The target is an ester cyclase from a bacterium of the Terrabacteria group, possibly a single domain of a longer protein. The site of interest spans a helical stretch, neighbouring loops and parts of the strands, mixing hydrophobic and polar side chains.

Target sequence: MATLDHNKQTVIDFITQAFNDKQPADAVAKYVGPQYIQHDPQSPDGSAAFIQMANGFASQFPQLSIEIKRVIAEGDLVAAHILIHMTPEDRGMAGVEIYRLQDGKIVEHWNVLQPVPETAANANTMF

The binder is a nanobody, numbered sequentially rather than by an antibody scheme, and it starts as: EVQLVESGGGLVQAGGSLRLSCVASGIEGGIGSMAWYRQPPGNERDWVATIFAGLALYADSVKGRFTVSRDNAKNTLYLQMNSLEPEDTATYYCWDIFLDIWGQGTLVTVSS

The two are predicted to dock like this:
């Protein structure tokens, strides 16, 4: 498998296991390297903080799901365009999750998140 | 050391309003997500509201009556509670999801 395809699949599998399968500790053990450098200003650094956050959201929102709309990769970076549902009925949160991989493992993370608004100036959706 | 302190609870008649505050101290690097929970007498804690990345989410039992908000300059989470009902009687707690820390709670009693 080409390095870019492998890195894309790693990010897809990480997001799926951590959030959709509600197994963030197992996902970190499989897919995260020796570091998890976090750039989200609302999160402490490191994979332990990621695990705590993901478990906390799973506890509050047992039906939380993430839908991956598209994935792009270049060099050692992967960007995933996602839709987060906290409940099945909500309009959700749009996001772009950016990961850096080293030796096929996730080592660094950035994101931007935006609530899906009730109304929009066009009919194309955020996806 | 991070601490969460709730205040603003008290006795109120049904139909009344209260505003709860949760002041966070000792915070470094920001806090991303905060929640309100409540524990009715003799029952388990129930989720009330969460604020996450500018999104406010509510339990069905409080939608339209309660509003969660945050003042980042004061490191304070608020819960505005309107149209209170006796079923809202509980000790209210705030929770920081990333740090897994809870406040000590503030009691709200709603009389009929």
């Amino acid at each position: 498998m080409a390095t870019l395809d492998h890195n894309k699949q790693t990010v897809i599998d990480f997001i799926t296991q951590a959030f959709n399968d509600k197994q963030p500790a197992d996902a970190v053990a499989k897919y995260v390297g020796p570091q998890y450098i976090q750039h989200d200003p609302q999160s402490p650094d490191g994979s332990a903080a990621f695990i705590q956050m993901a478990n906390g959201f799973a506890s509050q929102f047992p039906q939380l799901s993430i839908e991956i709309k598209r994935v792009i990769a270049e060099g050692d970076l992967v960007a995933a365009h996602i839709l987060i549902h906290m409940t099945p009925e909500d309009r959700g949160m749009a996001g772009v999750e950016i990961y850096r991989l080293q030796d096929g493992k996730i080592v660094e993370h950035w994101n931007v998140l935006q609530p899906v608004p009730e109304t929009a100036a066009n009919a194309n959706t955020m996806f | 050391e991070v601490q969460l302190v709730e205040s603003g609870g008290g006795l109120v008649q049904a139909g009344g309003s209260l505003r709860l505050s949760c002041v966070a101290s000792g915070i470094e690097g920001g806090i991303g997500s905060m929640a309100w929970y409540r524990q009715p007498p003799g029952n388990e804690r129930d989720w009330v509201a969460t604020i996450f990345a500018g999104l406010a989410l509510y339990a069905d039992s409080v939608k339209g009556r309660f509003t969660v908000s945050r003042d980042n300059a004061k490191n304070t989470l608020y819960l505005q509670m309107n149209s209170l009902e006796p079923e809202d009687t509980a000790t209210y707690y705030c929770w920081d999801i990333f740090l897994d820390i809870w406040g000590q709670g503030t009691l709200v009693t709603v009389s009929s």

Every structure and change in binding described here is a computational prediction, not an observation. Each mutant is built on and compared with the baseline, the best design so far. Mutations always refer to the binder.

We begin with Ile31→Leu + Leu57→Arg. Ile31, in CDR1, grazes target Gln42, while Leu57, in CDR2, lies against target Phe61 and Met86. The modelled interface deteriorates sharply, and no reliable pose emerges. A charge beside two hydrophobic residues is a plausible cause, though the mutations are not separated.

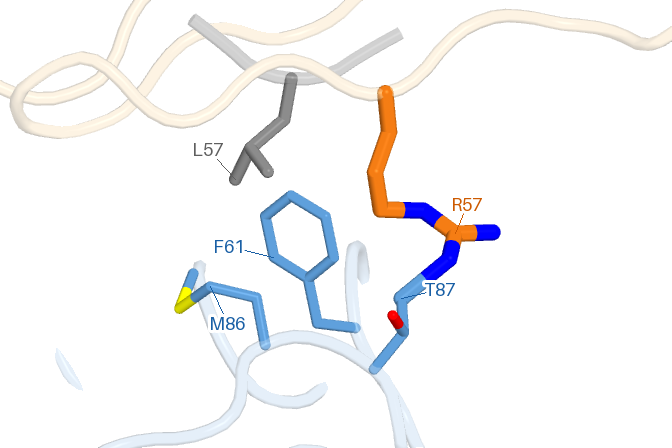
Leu57→Arg near target Phe61, Met86 and Thr87, with the old side chain gray, the new one orange and target residues blue. Here and below, any dashes link polar atoms that lie close in one sampled model; the text goes by what most predictions agree on, which may be fewer bonds.

Gly32→Met adds a side chain where CDR1 just brushes target Gln42. This is expected to hurt badly. Methionine packs against Gln42, but binder Trp47 and the Ile97 backbone lose their hydrogen bonds to target Gln60 and Gln52. In this setting, the bulk may shift the binder.

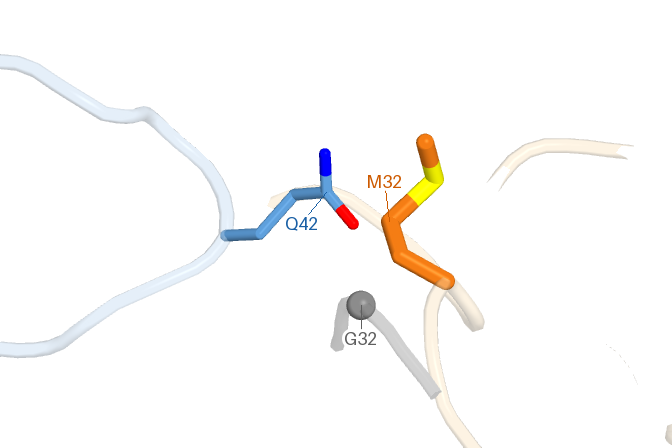
Gly32→Met beside target Gln42, with the old binder laid onto the new pose.

In Ser33→Tyr + Phe52→Tyr, the serine only skims target Phe57, whereas the CDR2 phenylalanine rests on target Phe57, Met86, Met93 and Leu113. The modelled interface holds about level. Tyr33 reaches target Met53 and Phe57 and hydrogen-bonds to Gln60. Tyr52 bonds to target Asp40 but leaves Met86, Met93 and Leu113, so gains and losses may cancel. The baseline stays.

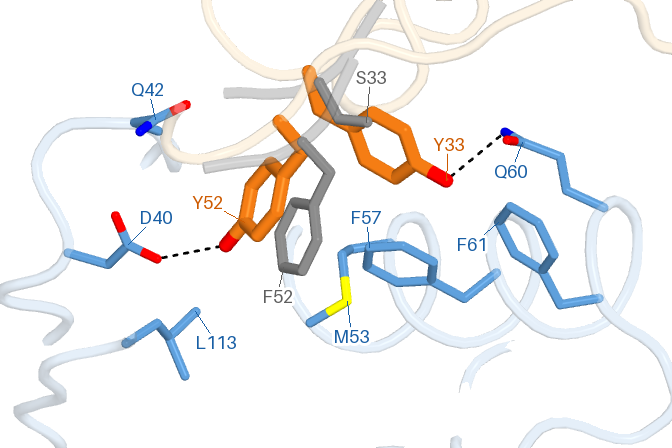
Ser33→Tyr and Phe52→Tyr among target Asp40, Gln42, Met53, Phe57 and Gln60.

Gly32→Ile places a branched side chain at the glycine's faint contact with target Gln42. The predicted damage is large, with no dependable pose. The loop, as it stands, may have little room for it.

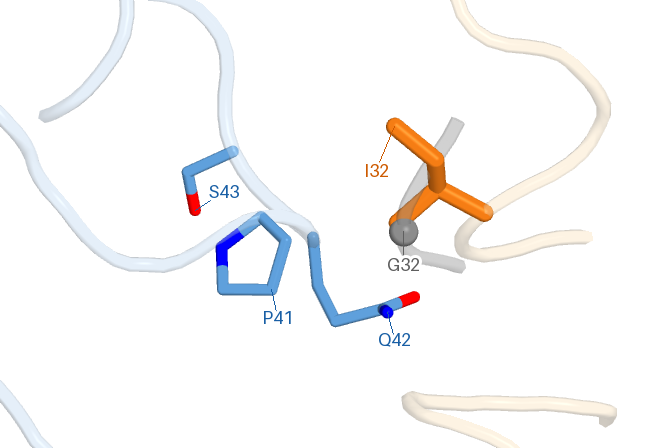
Gly32→Ile near target Pro41, Gln42 and Ser43.

Phe52→Ile + Leu55→Phe + Ile97→Lys alters three hydrophobic contacts. Phe52 covers the target's Phe57–Met86–Met93–Leu113 patch, Leu55 meets target Met93, and Ile97 in CDR3 sits on target Gly56 and Phe57. The modelled interface deteriorates severely, leaving no settled pose. Either losing the ring at 52 or burying a charge at 97 could be responsible.

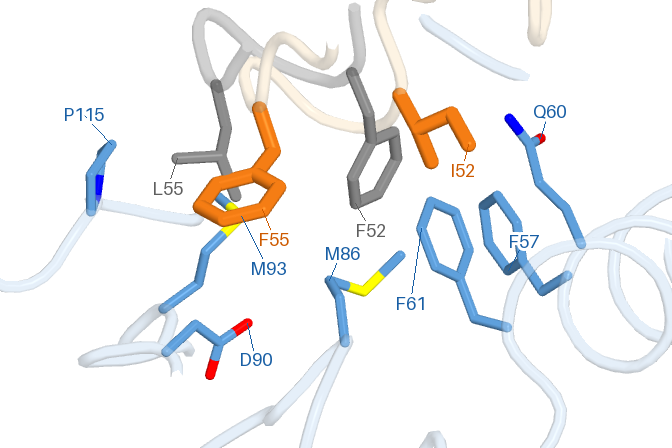
Phe52→Ile and Leu55→Phe near target Phe57, Met86 and Met93.

Leu99→Ala trims a CDR3 residue that lightly touches target Pro44. It is expected to hurt. Alanine merely grazes target Gln52, suggesting that a longer side chain is useful here, although so faint a contact explains little.

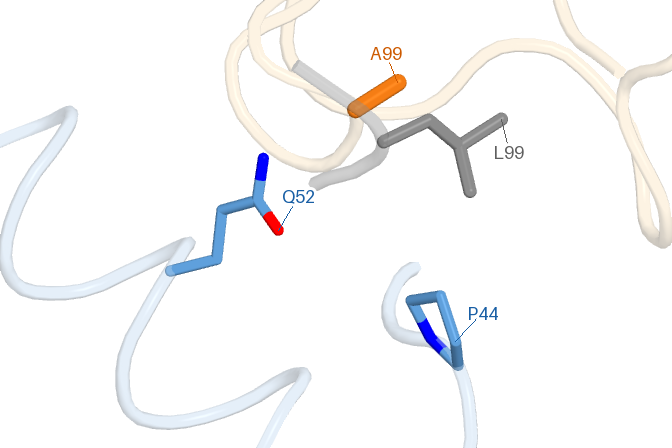
Leu99→Ala with target Pro44 and Gln52.

Gly32→Ile + Ser33→Thr changes neighbours that skim target Gln42 and Phe57, respectively. The modelled interface deteriorates greatly. Both new residues pack against those partners, yet the Trp47 and Ile97 hydrogen bonds disappear, and binder Phe52 leaves target Leu113. Ile32 was already costly alone, so threonine need not be to blame.

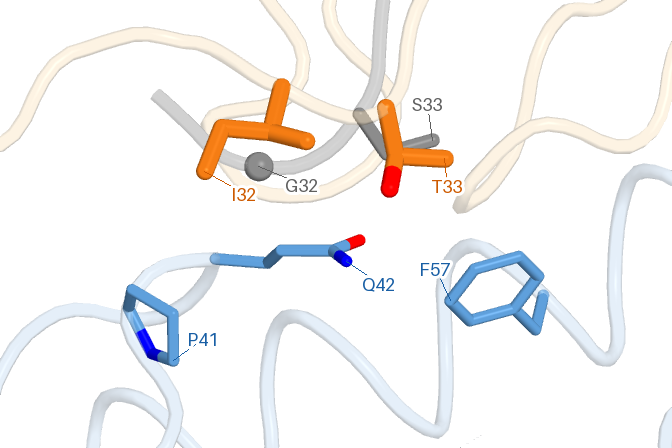
Gly32→Ile and Ser33→Thr near target Pro41, Gln42 and Phe57.

Ile31→Val + Ala53→Pro + Leu57→Glu + Phe98→Leu spans all three CDRs. On the target, Ile31 brushes Gln42, Ala53 meets Met93, Leu57 covers Phe61 and Met86, and Phe98 nestles among Gln42, Ser43, Pro44 and Met53. The set is expected to hurt heavily. The binder adopts another pose, with Leu98 on target Gln42 and Met93 and Pro53 on target Met53 and Phe57. No single cause can be picked out.

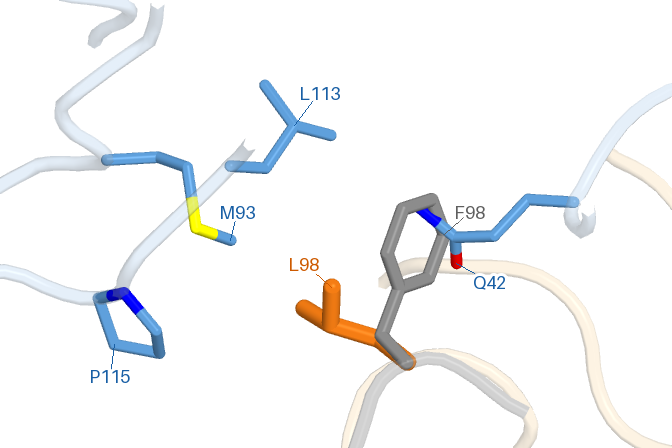
Phe98→Leu with target Gln42, Met93 and Leu113, the old binder laid onto the new pose.

Next comes Ile31→Leu + Met34→Val + Phe98→Lys. Ile31 grazes target Gln42, Met34 has no lasting contact, and Phe98 lies between the target's Gln42–Pro44 loop and Met53. The prediction is essentially unchanged, and the baseline stands. Lys98 forms a salt bridge with target Asp40 and a hydrogen bond to Ser43, while the Leu31 backbone bonds to target Gln42. These gains may offset the loss of the Trp47 and Ile97 hydrogen bonds.

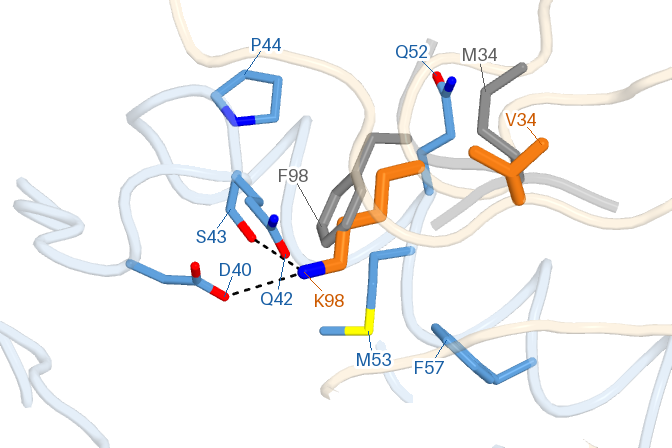
Phe98→Lys and Met34→Val, with target Asp40, Ser43, Met53 and Phe57.

Ile31→Leu + Leu55→Met pairs the light touch on target Gln42 with a CDR2 residue resting on target Met93. The modelled interface improves, and this becomes the baseline. Leu31 makes no steady contact, while Met55 spreads over target Met86, Met93 and Pro115. Its flexible reach is the likelier explanation, though it is not tested alone.

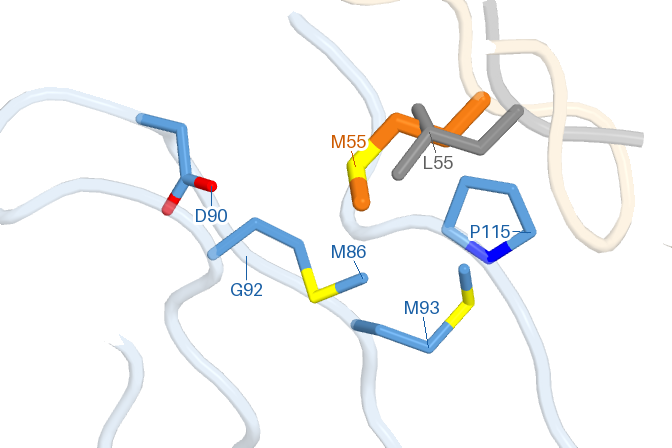
Leu55→Met with target Met86, Met93 and Pro115.

For Ser33→Gly + Phe52→Met, both original residues now pack against target Phe57, and Phe52 also meets target Met93 and Leu113. A large deterioration is predicted, without a credible pose. Removing the serine side chain and the ring together probably leaves this surface poorly covered.

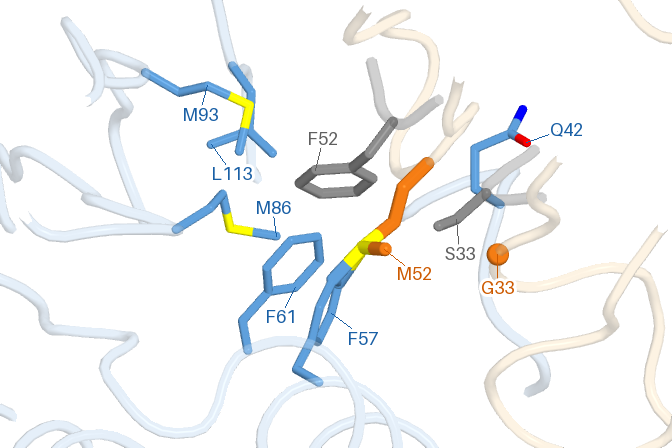
Ser33→Gly and Phe52→Met near target Phe57, Met93 and Leu113.

Gly32→Lys + Thr50→Glu + Phe52→Asn + Ala53→Arg introduces four polar residues. Gly32 skims target Gln42, Thr50 hydrogen-bonds to target Gln60 and touches Phe61, and Phe52 and Ala53 share target Met93 and Leu113. This is expected to hurt severely, and the model cannot place the binder reliably. Burying so much polarity against a greasy surface is presumably costly.

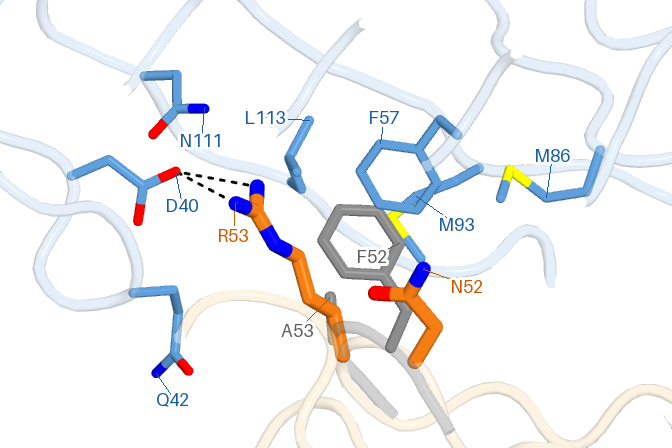
Phe52→Asn and Ala53→Arg near target Phe57, Met93 and Leu113.

Consider Phe52→Trp + Leu57→Phe + Leu99→Arg. On the target, Phe52 contacts Phe57, Met93 and Leu113, Leu57 contacts Phe61 and Met86, and Leu99 contacts Pro44. The modelled interface improves, so all three mutations carry forward. Trp52 adds target Met86, binder Phe57 keeps the leucine's partners, and Arg99 only brushes target Pro44. Larger rings may fill the hydrophobic surface better, but the credit cannot be divided.

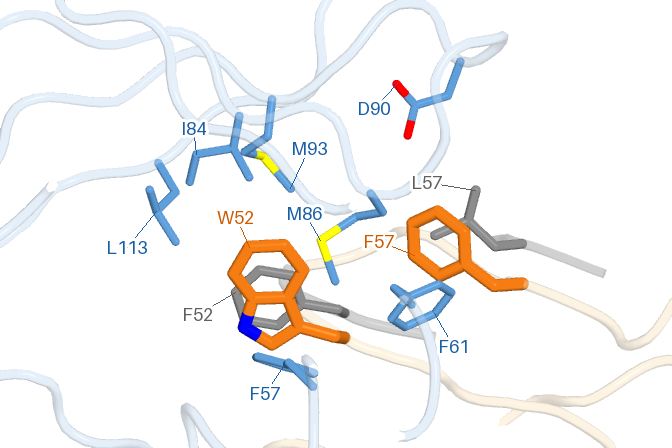
Phe52→Trp and Leu57→Phe with target Phe57, Phe61, Met86, Met93 and Leu113.

Phe98→Ile replaces the ring lying against target Gln42, Ser43, Pro44 and Met53. The modelled interface deteriorates. Isoleucine keeps all but Gln42, and binder Ser33 slips off target Phe57. A short, branched side chain apparently spans this spot less well.

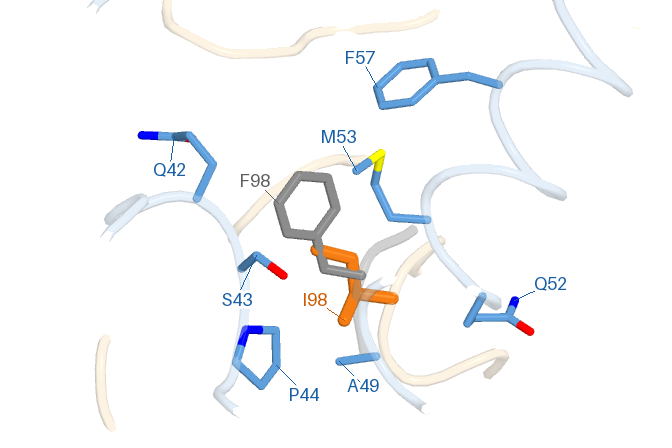
Phe98→Ile with target Gln42, Ser43, Pro44 and Met53.

Ala53→Tyr enlarges a CDR2 residue that now only grazes target Gln42, Met93, Leu113 and Pro115. It is expected to help, and joins the baseline. Tyrosine packs on the first three and hydrogen-bonds to Gln42, while binder Trp52 gains target Ile84. A ring with a polar tip seems suited to this border between hydrophobic and polar surface.

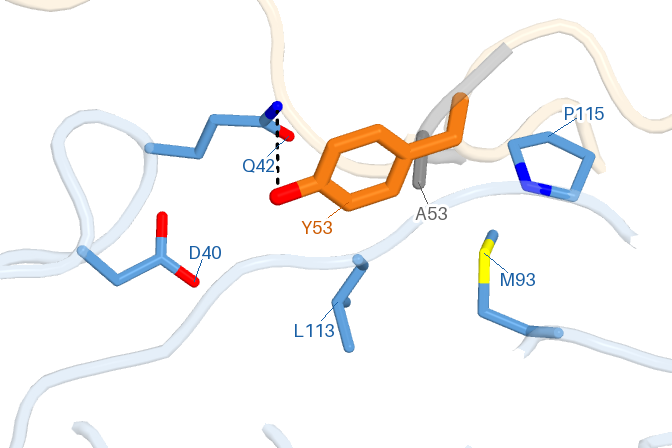
Ala53→Tyr with target Gln42, Met93, Leu113 and Pro115.

In Gly29→Val + Gly32→Met + Met34→Val + Gly54→Asp, Gly29 and Gly32 skim target Pro41 and Gln42, and the others have no steady partner. The modelled interface improves, giving a new baseline. None of the new side chains makes a firm contact. However, binder Ser33 and Arg99 now hydrogen-bond to target Gln42 and its backbone, respectively, as Tyr53 loses its bond. The effect may be indirect, through loop shape. Met32 hurt earlier, so its effect evidently depends on context.

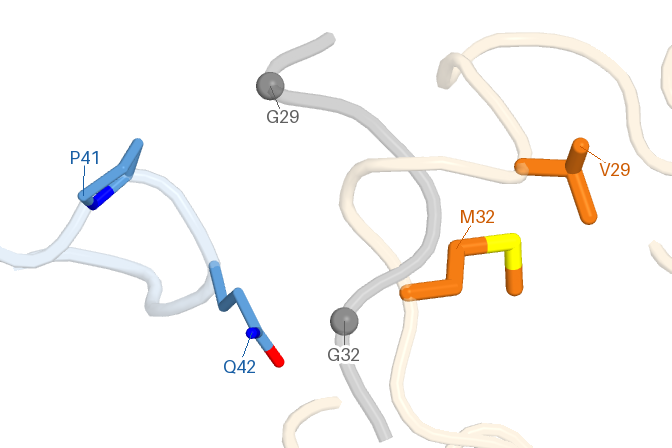
Gly29→Val and Gly32→Met near target Pro41 and Gln42.

Ala35→Asn + Arg99→Lys involves an alanine brushing target Gln60 and an arginine that bonds to the target's Gln42 backbone and packs on Pro44. The pair is expected to hurt greatly. Lysine preserves both contacts, but binder Ser33 and Thr50 lose their hydrogen bonds, and new ones from binder Tyr37 and Trp52 apparently fail to compensate. Asn35 may disturb the arrangement around Gln60, though this is uncertain.

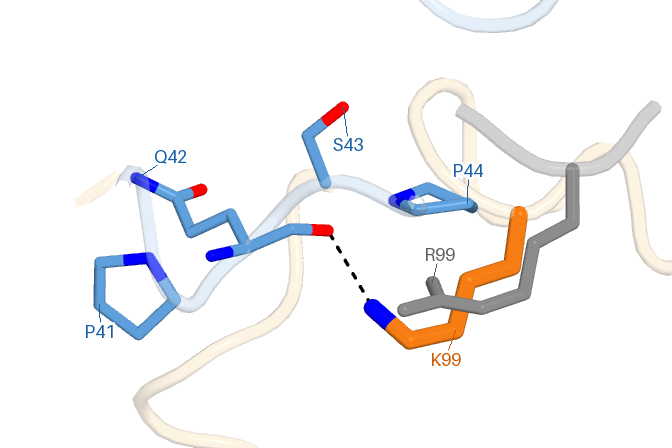
Arg99→Lys beside target Pro41, Gln42, Ser43 and Pro44.

With Leu31→Val + Thr50→Val, the leucine barely reaches target Pro41 and Gln42, while the threonine bonds to target Gln60 and packs on Phe61. The modelled interface deteriorates steeply. Val31 remains peripheral, and Val50 keeps the packing but cannot make the bond. The missing hydroxyl is the likelier cause, though not isolated.

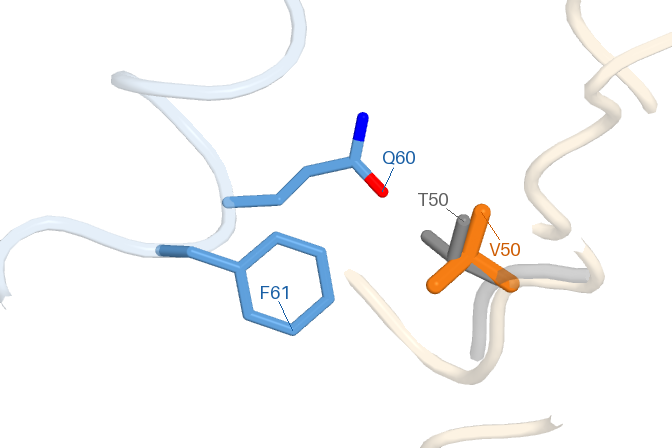
Thr50→Val with target Gln60 and Phe61.

Trp52→Leu shrinks the residue covering target Phe57, Ile84, Met86, Met93 and Leu113. This is expected to hurt badly. Leucine retains only Phe57 and Met86, and binder Tyr53 moves off target Met93 toward Asp40. The large ring probably both fills the patch and supports its neighbour.

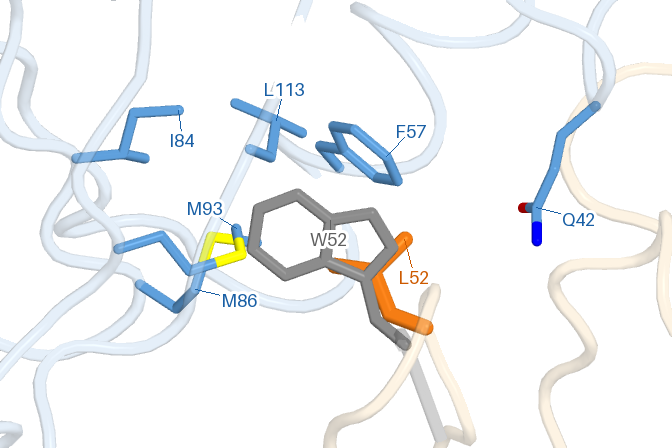
Trp52→Leu with target Phe57, Ile84, Met86, Met93 and Leu113.

The best design overall carries Gly29→Val + Ile31→Leu + Gly32→Met + Met34→Val + Phe52→Trp + Ala53→Tyr + Gly54→Asp + Leu55→Met + Leu57→Phe + Leu99→Arg. Its modelled interface is confidently placed and far better than the starting one.

Final sequence: EVQLVESGGGLVQAGGSLRLSCVASGIEVGLMSVAWYRQPPGNERDWVATIWYDMAFYADSVKGRFTVSRDNAKNTLYLQMNSLEPEDTATYYCWDIFRDIWGQGTLVTVSS

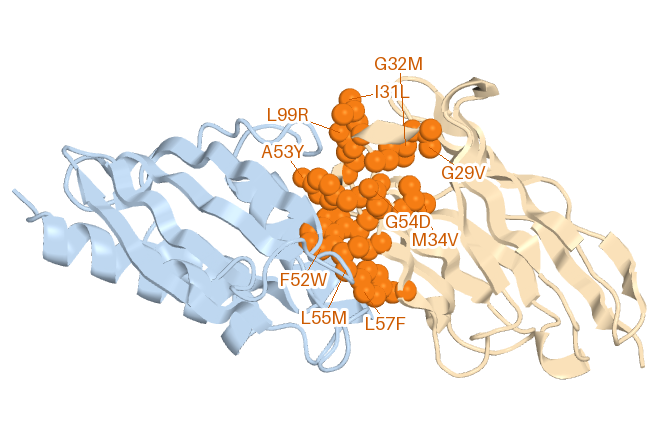
The final complex, target pale blue and binder pale orange, with side chains that differ from the start as orange spheres.

For this target, the predictions favor broad hydrophobic cover from CDR2. That means a large aromatic at binder position 52, tyrosine at 53, and hydrophobic residues such as methionine at 55 and phenylalanine at 57, together facing target Phe57, Phe61, Met86, Met93 and Leu113. Around that core, they favor keeping the hydrogen bonds from binder Trp47 and Thr50 to target Gln60, from the Ile97 backbone to target Gln52, and from Ser33 and Arg99 to target Gln42. Binder position 98 does better with phenylalanine than isoleucine, although lysine is tolerated in one combination.

The predictions argue against non-aromatic residues at binder position 52 and against shortening 99 to alanine. Less certainly, they disfavor charges at 57 and losing the hydroxyl at 50. Bulk at 32 calls for caution, since it is accommodated only alongside other changes.